# Antibody recognition of a strand-and-loop surface on an N-acetyltransferase

This site on a Microbacterium N-acetyltransferase mixes apolar side chains, charged groups and exposed backbone across several strands and their adjoining loops. The chemical problem was to shield the apolar surface from water without leaving polar groups buried and unpaired.

Target sequence: MSDELNVRVERGEDRYEVFLDDVPAGFTAFYTDEEGRTVFPHTQVDPAFKGHGVASILVERALEDEAKRGETIVPLCPFVAKYLREHEVPGLKVAWP

Starting antibody Fv: VH: EVQLVQSGAEVKKPGESLKISCKGSGYDFTYSLIGWVRQMPGKGLEWMGYIILRLSIKRYSEKFKVQVTISADKSISTAYLQWSSLKASDTAMYYCARRPLTLSFANGMDVWGQGTLVTVSS VL: DIVMTQTPLSLSVTPGQPASISCRSSQSLLLGSGNIGLHWYLQKPGQSPQLLIYEGSNRFSGVPDRFSGSGSGTDFTLKISRVEAEDVGVYYCMQNADAPWTFGQGTKVEIK

The two are predicted to dock like this:
């Protein structure tokens, strides 16, 4: 990301959304399953932003927020799963599918 | 009314430089993706690249990556397409078009400029 | 690059008759969001392209209801229920589901 961009990630009702200087750039969807776990089925970044690290920042901040919330997450989304194989998120509980 | 107005037709010789413009009005121009499209005489449309003005993010088609420079001046709501050294094969109509920046991420190019005809001949 | 293939490349239609244009992509244009990164444009003689159908099936503002788009995944169709003289021009499908964005070759529609 450019060092002048203001990156903001917000938790909504069914997805985390990422904004670059208030431009909507992507989201990672979630739902709560019957066991109370936060399931991440899908991540979408605007194709126009490909190659700018948007998905990684989005997922990083979403998972950090879930860890702070004390949730167990289920990474069905291939990008989220790959992120978790390559990075540690302190305090996050992961239920691998 | 949302409009894109392009600079006028150009007649140039090989080796000359050129910078053509696309000025937006009727909306916040910085909240758009401006794409450039080439149409060679009698041919179809080719996407060249785009700029997201607010973010200064650019992307080029590999075919055009070394041939042109895409830029913008946010203060005057204008995007540019620029050649450092024109070739006869650059003779074409050049369009700018905008894509809105929304949560769908798959918007069409909903507003097009009128086109700039560039003729490069000796 | 996603290859967009249009058929036919040329179409000669009696006024008032239907027309159908096919566009096939080399890979799915369905985004994970459920949106479809496929759009249809008309370039009338001497004019800039204009958006007709966005995201597979949605008519753009001011586009007559004789134009409709359908399809999914890799196969898309633009239909004109009754071709009028003002519909003459070249029709392009275009994808922006993945960079670089690509156009079909165009379909020239003429009146018999």
């Amino acid at each position: 990301m450019s060092d002048e961009l203001n990156v903001r990630v917000e938790r909504g009702e069914d997805r985390y959304e990422v904004f670059l200087d208030d431009v909507p750039a992507g989201f990672t969807a979630f739902y709560t399953d019957e066991e109370g776990r936060t399931v991440f089925p899908h991540t979408q970044v605007d194709p126009a932003f490909k190659g700018h690290g948007v998905a990684s920042i989005l997922v990083e901040r979403a998972l950090e927020d879930e860890a702070k919330r004390g949730e167990t997450i289920v990474p069905l989304c291939p990008f989220v799963a790959k992120y978790l194989r390559e990075h540690e998120v302190p305090g996050l509980k992961v239920a691998w599918p | 009314e949302v409009q894109l107005v392009q600079s006028g037709a150009e007649v140039k010789k090989p080796g000359e430089s050129l910078k053509i413009s696309c000025k937006g009005s009727g909306y916040d121009f910085t909240y758009s993706l401006i794409g450039w499209v080439r149409q060679m005489p009698g041919k179809g449309l080719e996407w060249m690249g785009y700029i997201i003005l607010r973010l200064s993010i650019k992307r080029y088609s590999e075919k055009f990556k070394v041939q042109v420079t895409i830029s913008a001046d946010k203060s005057i709501s204008t995007a540019y397409l620029q050649w450092s050294s024109l070739k006869a094969s650059d003779t074409a109509m050049y369009y700018c078009a905008r894509r809105p920046l929304t949560l769908s991420f798959a918007n069409g190019m909903d507003v097009w400029g009128q086109g700039t005809l560039v003729t490069v001949s000796s | 690059d996603i290859v967009m293939t249009q058929t036919p490349l040329s179409l000669s239609v009696t006024p008032g008759q239907p027309a159908s244009i096919s566009c096939r992509s080399s890979q799915s244009l369905l985004l994970g969001s459920g949106n479809i990164g496929l759009h249809w444009y008309l370039q009338k003689p001497g004019q800039s392209p204009q958006l007709l159908i966005y995201e597979g099936s949605n008519r753009f503002s001011g586009v007559p209801d004789r134009f409709s788009g359908s399809g999914s995944g890799t196969d898309f169709t633009l239909k004109i229920s009754r071709v009028e003289a003002e519909d003459v021009g070249v029709y392009y499908c275009m994808q922006n589901a993945d960079a670089p964005w690509t156009f079909g070759q165009g379909t020239k529609v003429e009146i018999k």

All structures and binding changes described here were computed, not measured. Binder residues are marked heavy or light and numbered sequentially along each chain. Each variant was made from, and compared with, the best design so far, called the parent.

## The target loops and heavy CDR-H2

The heavy R54->K / heavy L55->F / heavy R99->N variant was predicted to bind far worse than the starting design. In the parent, heavy R54 hydrogen-bonded to the backbone of target D21, heavy L55 nestled among target L5, L20, D21, V23 and F49, and heavy R99 in CDR-H3 formed a salt bridge with target D46. The variant could not be placed reliably on the target. Crowding by phenylalanine and loss of the charge pair were both plausible causes.

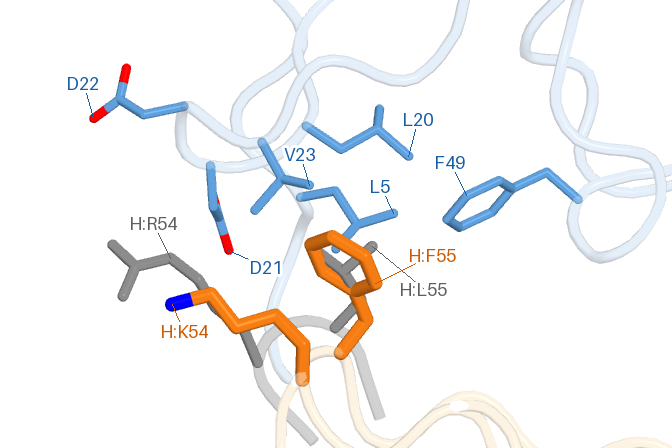
Heavy L55->F / heavy R54->K near target L20, D21, V23 and F49, with old side chains gray, new ones orange and target residues blue. The close-ups each come from a single predicted structure, whose polar contacts are dashed; the text follows the consensus of the predictions, so the two can differ.

For heavy Y31->K / heavy I57->L, no effect on affinity was expected, and the parent was kept. Leucine lay against target F49 and H52, as isoleucine had, while lysine in CDR-H1 gave up the tyrosine's contact with target V23. That contact therefore seemed dispensable.

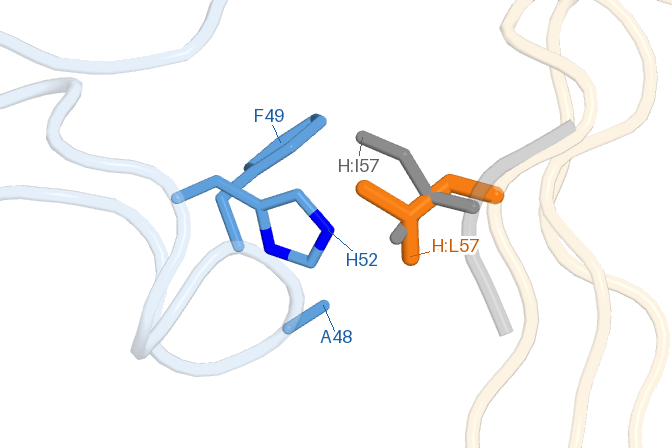
Heavy I57->L beside target A48, F49 and H52.

## The strand face and heavy CDR-H3

Carrying heavy T102->S / heavy L103->F / light S33->Y, the modelled complex appeared more stable, and this variant became the parent. Heavy L103 had rested only on target P24, whereas phenylalanine also covered target R15, E17, F19 and G26. A flat ring may suit this patch because glycine leaves the strand backbone accessible. Heavy position 102 still only grazed target P24.

In CDR-L1, light position 33 exchanged target F27 for A29 and H42. Heavy F105 gained contact with target V45, although light G32 lost its backbone hydrogen bonds to target H42 and Q44. Wider aromatic coverage probably outweighed that loss, but no single edit could be credited.

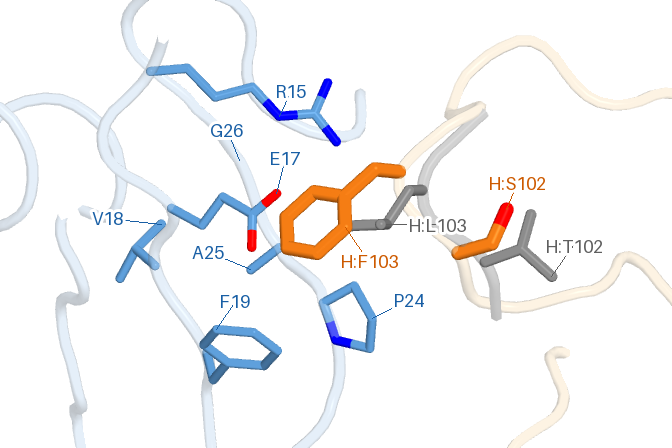
Heavy L103->F / heavy T102->S with target R15, E17, F19, P24 and G26.

Heavy F103->L / heavy F105->T was predicted to disfavor complex formation and was set aside. Heavy L103 kept target E17, P24 and G26 but fell short of R15 and F19. Heavy F105 had spanned target A25, G26, F27, Q44, V45 and D46, whereas threonine merely brushed Q44. Light Y33 also left target A29. The smaller side chains apparently could not cover the strands as the rings had.

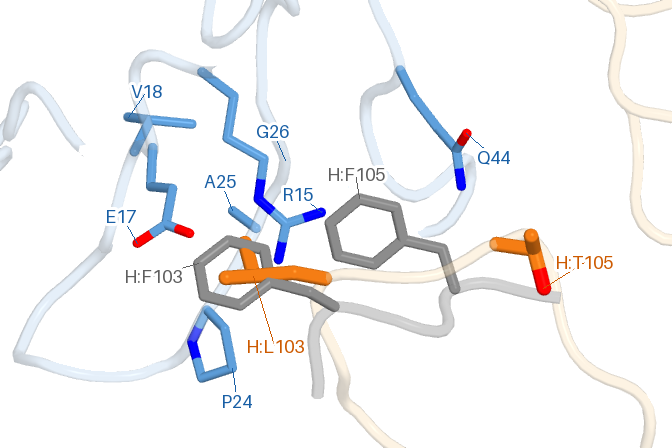
Heavy F103->L / heavy F105->T with target R15, E17, P24, G26 and Q44.

## The rim and the strands within it

Under heavy R54->K / heavy S104->D / light A97->L, predicted affinity went up, and all three edits were carried forward. Heavy K54 lay against target D21 and V23 without the arginine's backbone hydrogen bond. Heavy position 104 made no lasting contact before or after. Light L97 skimmed target P47, as alanine had, and also K50, while light L31 gained contact with target Q44. These modest shifts did not clearly explain the gain.

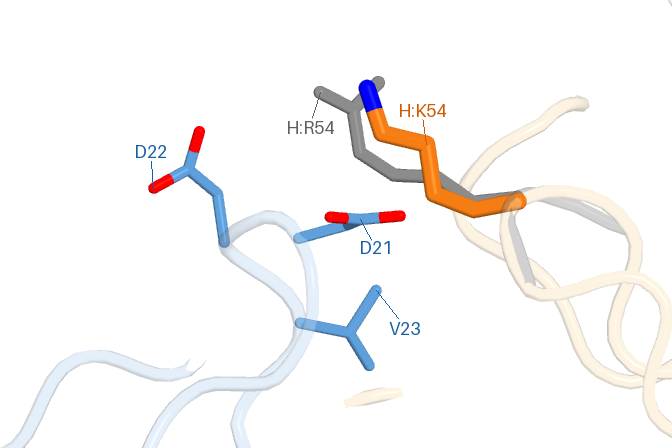
Heavy R54->K beside target D21, D22 and V23.

The computed outcome of heavy I57->L / heavy F103->L / light Y33->D for engagement of the target was a large loss, so the parent stood. Heavy L57 preserved contact with target F49 and H52, but heavy L103 again surrendered target R15 and F19. Light D33 kept target F27 and H42, adding a backbone hydrogen bond to the latter, and lost A29. Reduced coverage and the cost of stripping water from a carboxylate may both have contributed.

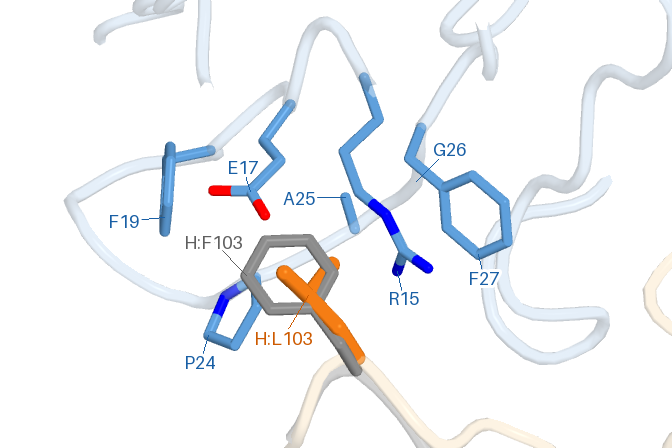
Heavy F103->L against target R15, E17, F19, P24 and G26.

The heavy L53->I / heavy P100->K variant was predicted to bind better and became the parent. Neither position held a contact with the target before or after, but heavy K54 acquired a hydrogen bond to the backbone of target D21. Altered loop geometry, or an added positive charge near an acidic target, might have helped. The contacts alone did not settle the cause.

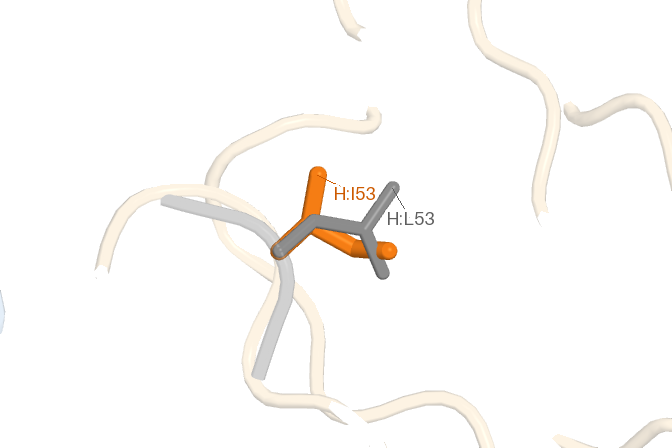
Heavy L53->I, with no target residue near enough to be drawn.

The expected effect of heavy I57->V / heavy F103->Y on affinity was strongly detrimental, and neither edit was kept. The shorter valine lost target F49 and scarcely reached H52. Heavy Y103 hydrogen-bonded to target E17 and retained F19 and P24, but left R15 and G26. Satisfying the hydroxyl may have displaced the ring, although the valine could equally have caused the loss.

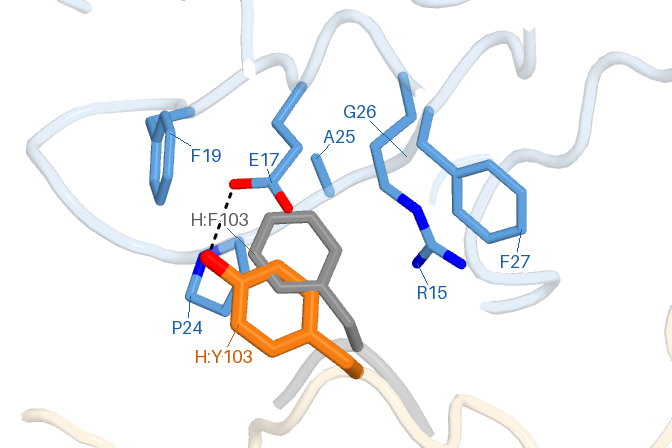
Heavy F103->Y with target R15, E17, F19, P24 and G26.

## Around target Q44, where heavy and light meet

Carrying heavy Y31->S / heavy S102->T / heavy F105->T, the modelled complex appeared less stable, and the parent remained. Heavy T105 hydrogen-bonded to target Q44 and stayed against V45 and D46, but uncovered A25, G26 and F27. The backbone of heavy D104 also bonded to target Q44. Heavy S31 lost the tyrosine's contacts with target D22 and V23, heavy I57 left target F49, and heavy position 102 remained marginal. The new hydrogen bonds apparently did not repay the lost packing.

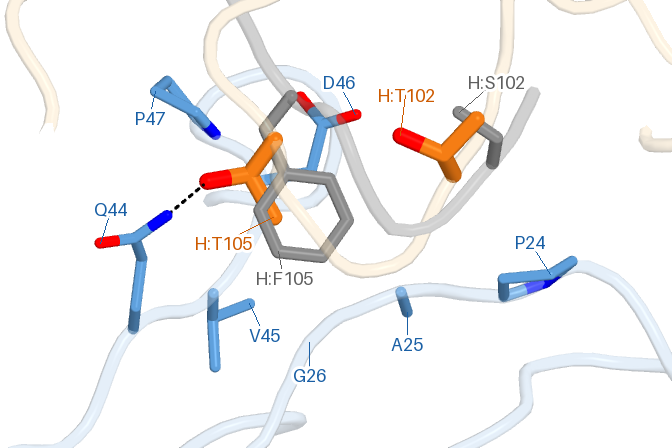
Heavy F105->T / heavy S102->T near target P24, G26, Q44, V45 and D46.

Heavy L33->V / heavy F105->L / light Y33->L was predicted to disfavor complex formation strongly and was discarded. Heavy V33 lost a glancing contact with target A48. Heavy L105 kept all the ring's partners except target A25, and light L33 met target F27 and H42, as tyrosine did in this parent. Such small differences hardly explained so large a loss, though branched side chains may fit these surfaces less closely than rings.

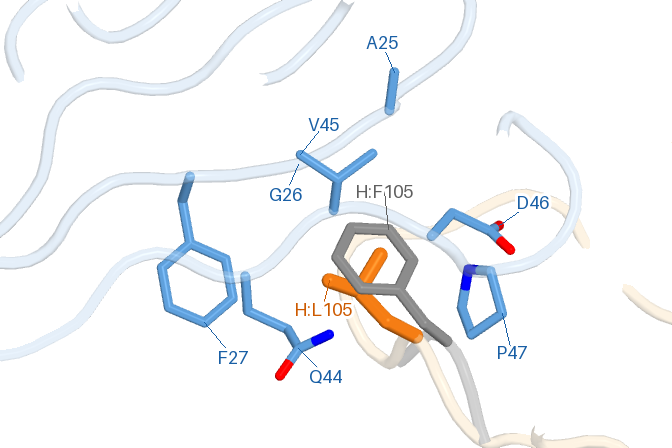
Heavy F105->L among target A25, G26, F27, Q44, V45 and D46.

Under heavy I57->Y / heavy F105->L / light Y33->K, computed affinity went down, leaving the parent in place. Heavy Y57 hydrogen-bonded to target H52 and reached M1 but abandoned F49. Heavy L105 lost target A25 and G26, and light K33 kept target H42 without F27. Elsewhere, light N35 gained a hydrogen bond to target Q44, while heavy K54 lost its packing against target D21. Again, polar gains seemed insufficient to offset lost apolar contact.

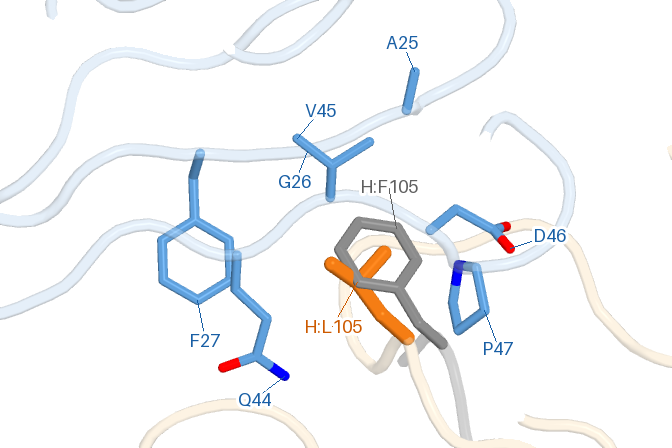
Heavy F105->L beside target A25 to F27 and Q44 to P47.

The predicted outcome of heavy Y31->K / heavy F105->T / light Y33->I for engagement of the target was a loss, and the edits were dropped. Heavy K31 and T105 both disengaged, and light I33 retained target H42 but not F27. Light N35 again bonded to target Q44, and heavy K54 no longer rested against target D21. Since heavy K31 had been tolerated earlier, the other two edits were the likelier causes.

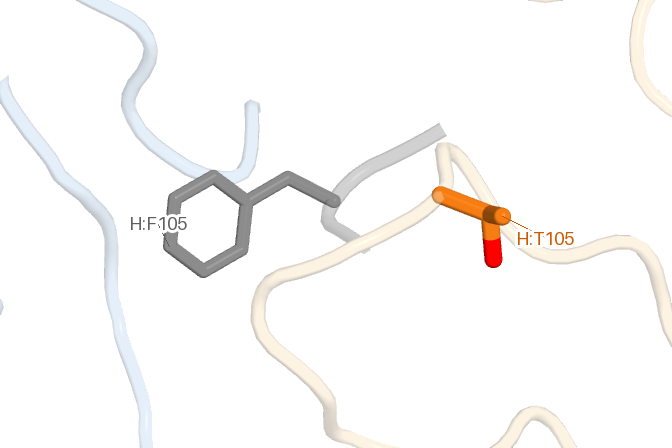
Heavy F105->T, with the old binder laid onto the new pose and no target residue close enough to draw.

The heavy Y31->N / heavy S102->L / light G32->K variant was predicted to bind far worse and was not retained. Heavy N31 lost target D22 and V23, heavy L102 still only grazed target P24, and heavy I52 gained target A48. In this parent, light G32 had recovered its backbone hydrogen bond to target Q44. Lysine lacked that bond and leaned on target H42 instead. Glycine may permit a close backbone approach that a side chain obstructs, although this edit was not isolated.

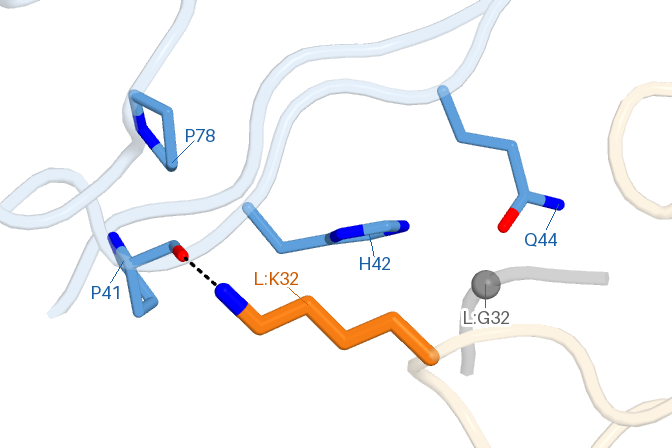
Light G32->K near target P41, H42, Q44 and P78.

The expected effect of heavy Y31->K / heavy F105->T / light L31->D on affinity was severely detrimental, so the parent was kept. Heavy K31 left target D22 and V23, and light D31 left target Q44. Heavy T105 made a backbone hydrogen bond to target Q44 but otherwise met only D46. Light Y33 gained target V45, A55 and F79, while heavy Y50, K54 and I57 lost packing against target A48, D21 and F49, respectively. This pattern suggested that the binder had tipped away from its CDR-H2 contacts.

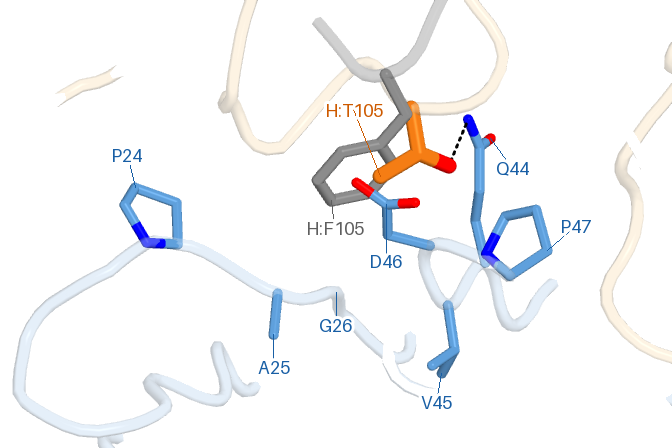
Heavy F105->T with target A25, G26, Q44, V45 and D46.

Carrying heavy F105->T / light L31->F / light G32->L, the modelled complex appeared far less stable, and the parent stood. Heavy T105 only brushed target Q44. Light position 31 moved from target Q44 to P47 and K50, and light L32 traded the glycine's hydrogen bond for faint contact with target F79. Light Y33 and N35 picked up target F79 and Q44, respectively, but heavy Y50 and K54 lost packing against the target loops. Removing the heavy ring while enlarging the light loop probably changed how the binder sat.

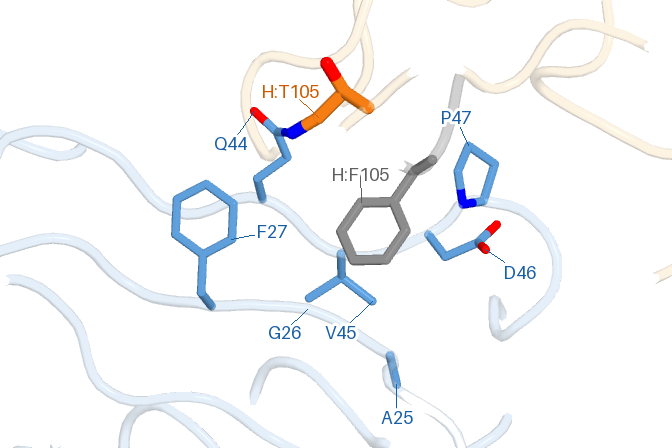
Heavy F105->T alongside target A25, G26, F27, Q44 and D46.

## The interface as a whole

The best design combined heavy L53->I / heavy R54->K / heavy P100->K / heavy T102->S / heavy L103->F / heavy S104->D / light S33->Y / light A97->L. Its interface was confidently modelled, and its predicted binding was far better than that of the starting design.

Final sequence: VH: EVQLVQSGAEVKKPGESLKISCKGSGYDFTYSLIGWVRQMPGKGLEWMGYIIIKLSIKRYSEKFKVQVTISADKSISTAYLQWSSLKASDTAMYYCARRKLSFDFANGMDVWGQGTLVTVSS VL: DIVMTQTPLSLSVTPGQPASISCRSSQSLLLGYGNIGLHWYLQKPGQSPQLLIYEGSNRFSGVPDRFSGSGSGTDFTLKISRVEAEDVGVYYCMQNLDAPWTFGQGTKVEIK

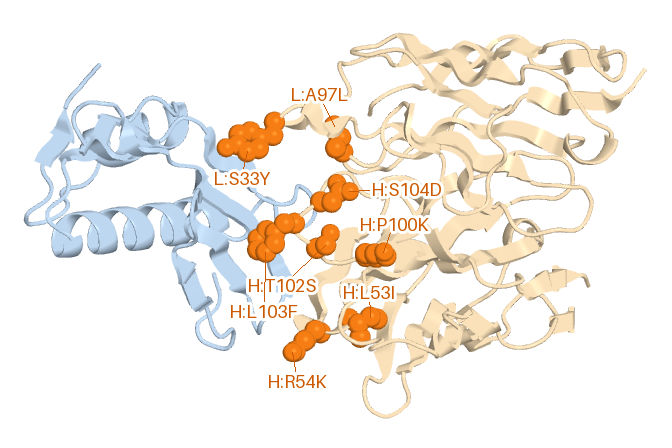
The final complex, with the target pale blue, the binder pale orange and side chains that differ from the start as orange spheres.

The predictions favored aromatic coverage of the strands: phenylalanine at heavy 103 over target R15, E17, F19, P24 and G26, phenylalanine at heavy 105 bridging target A25 to F27 and Q44 to D46, and tyrosine at light 33 against target F27 and H42. Around these, the favored design kept aliphatic heavy I52, L55 and I57 against target F49, with light L31 and G32 beside target Q44. Its polar anchors were salt bridges from heavy R99 to target D46 and from light D98 to target K50, plus hydrogen bonds from heavy Y50 and K54 to the target backbone. Heavy Y31 appeared replaceable.

Because edits always came in groups, these preferences remained inferences. The predictions argued against shrinking either heavy phenylalanine, replacing light G32 with a bulky residue, placing charge at light 31 or 33, and giving up broad packing for an extra hydrogen bond.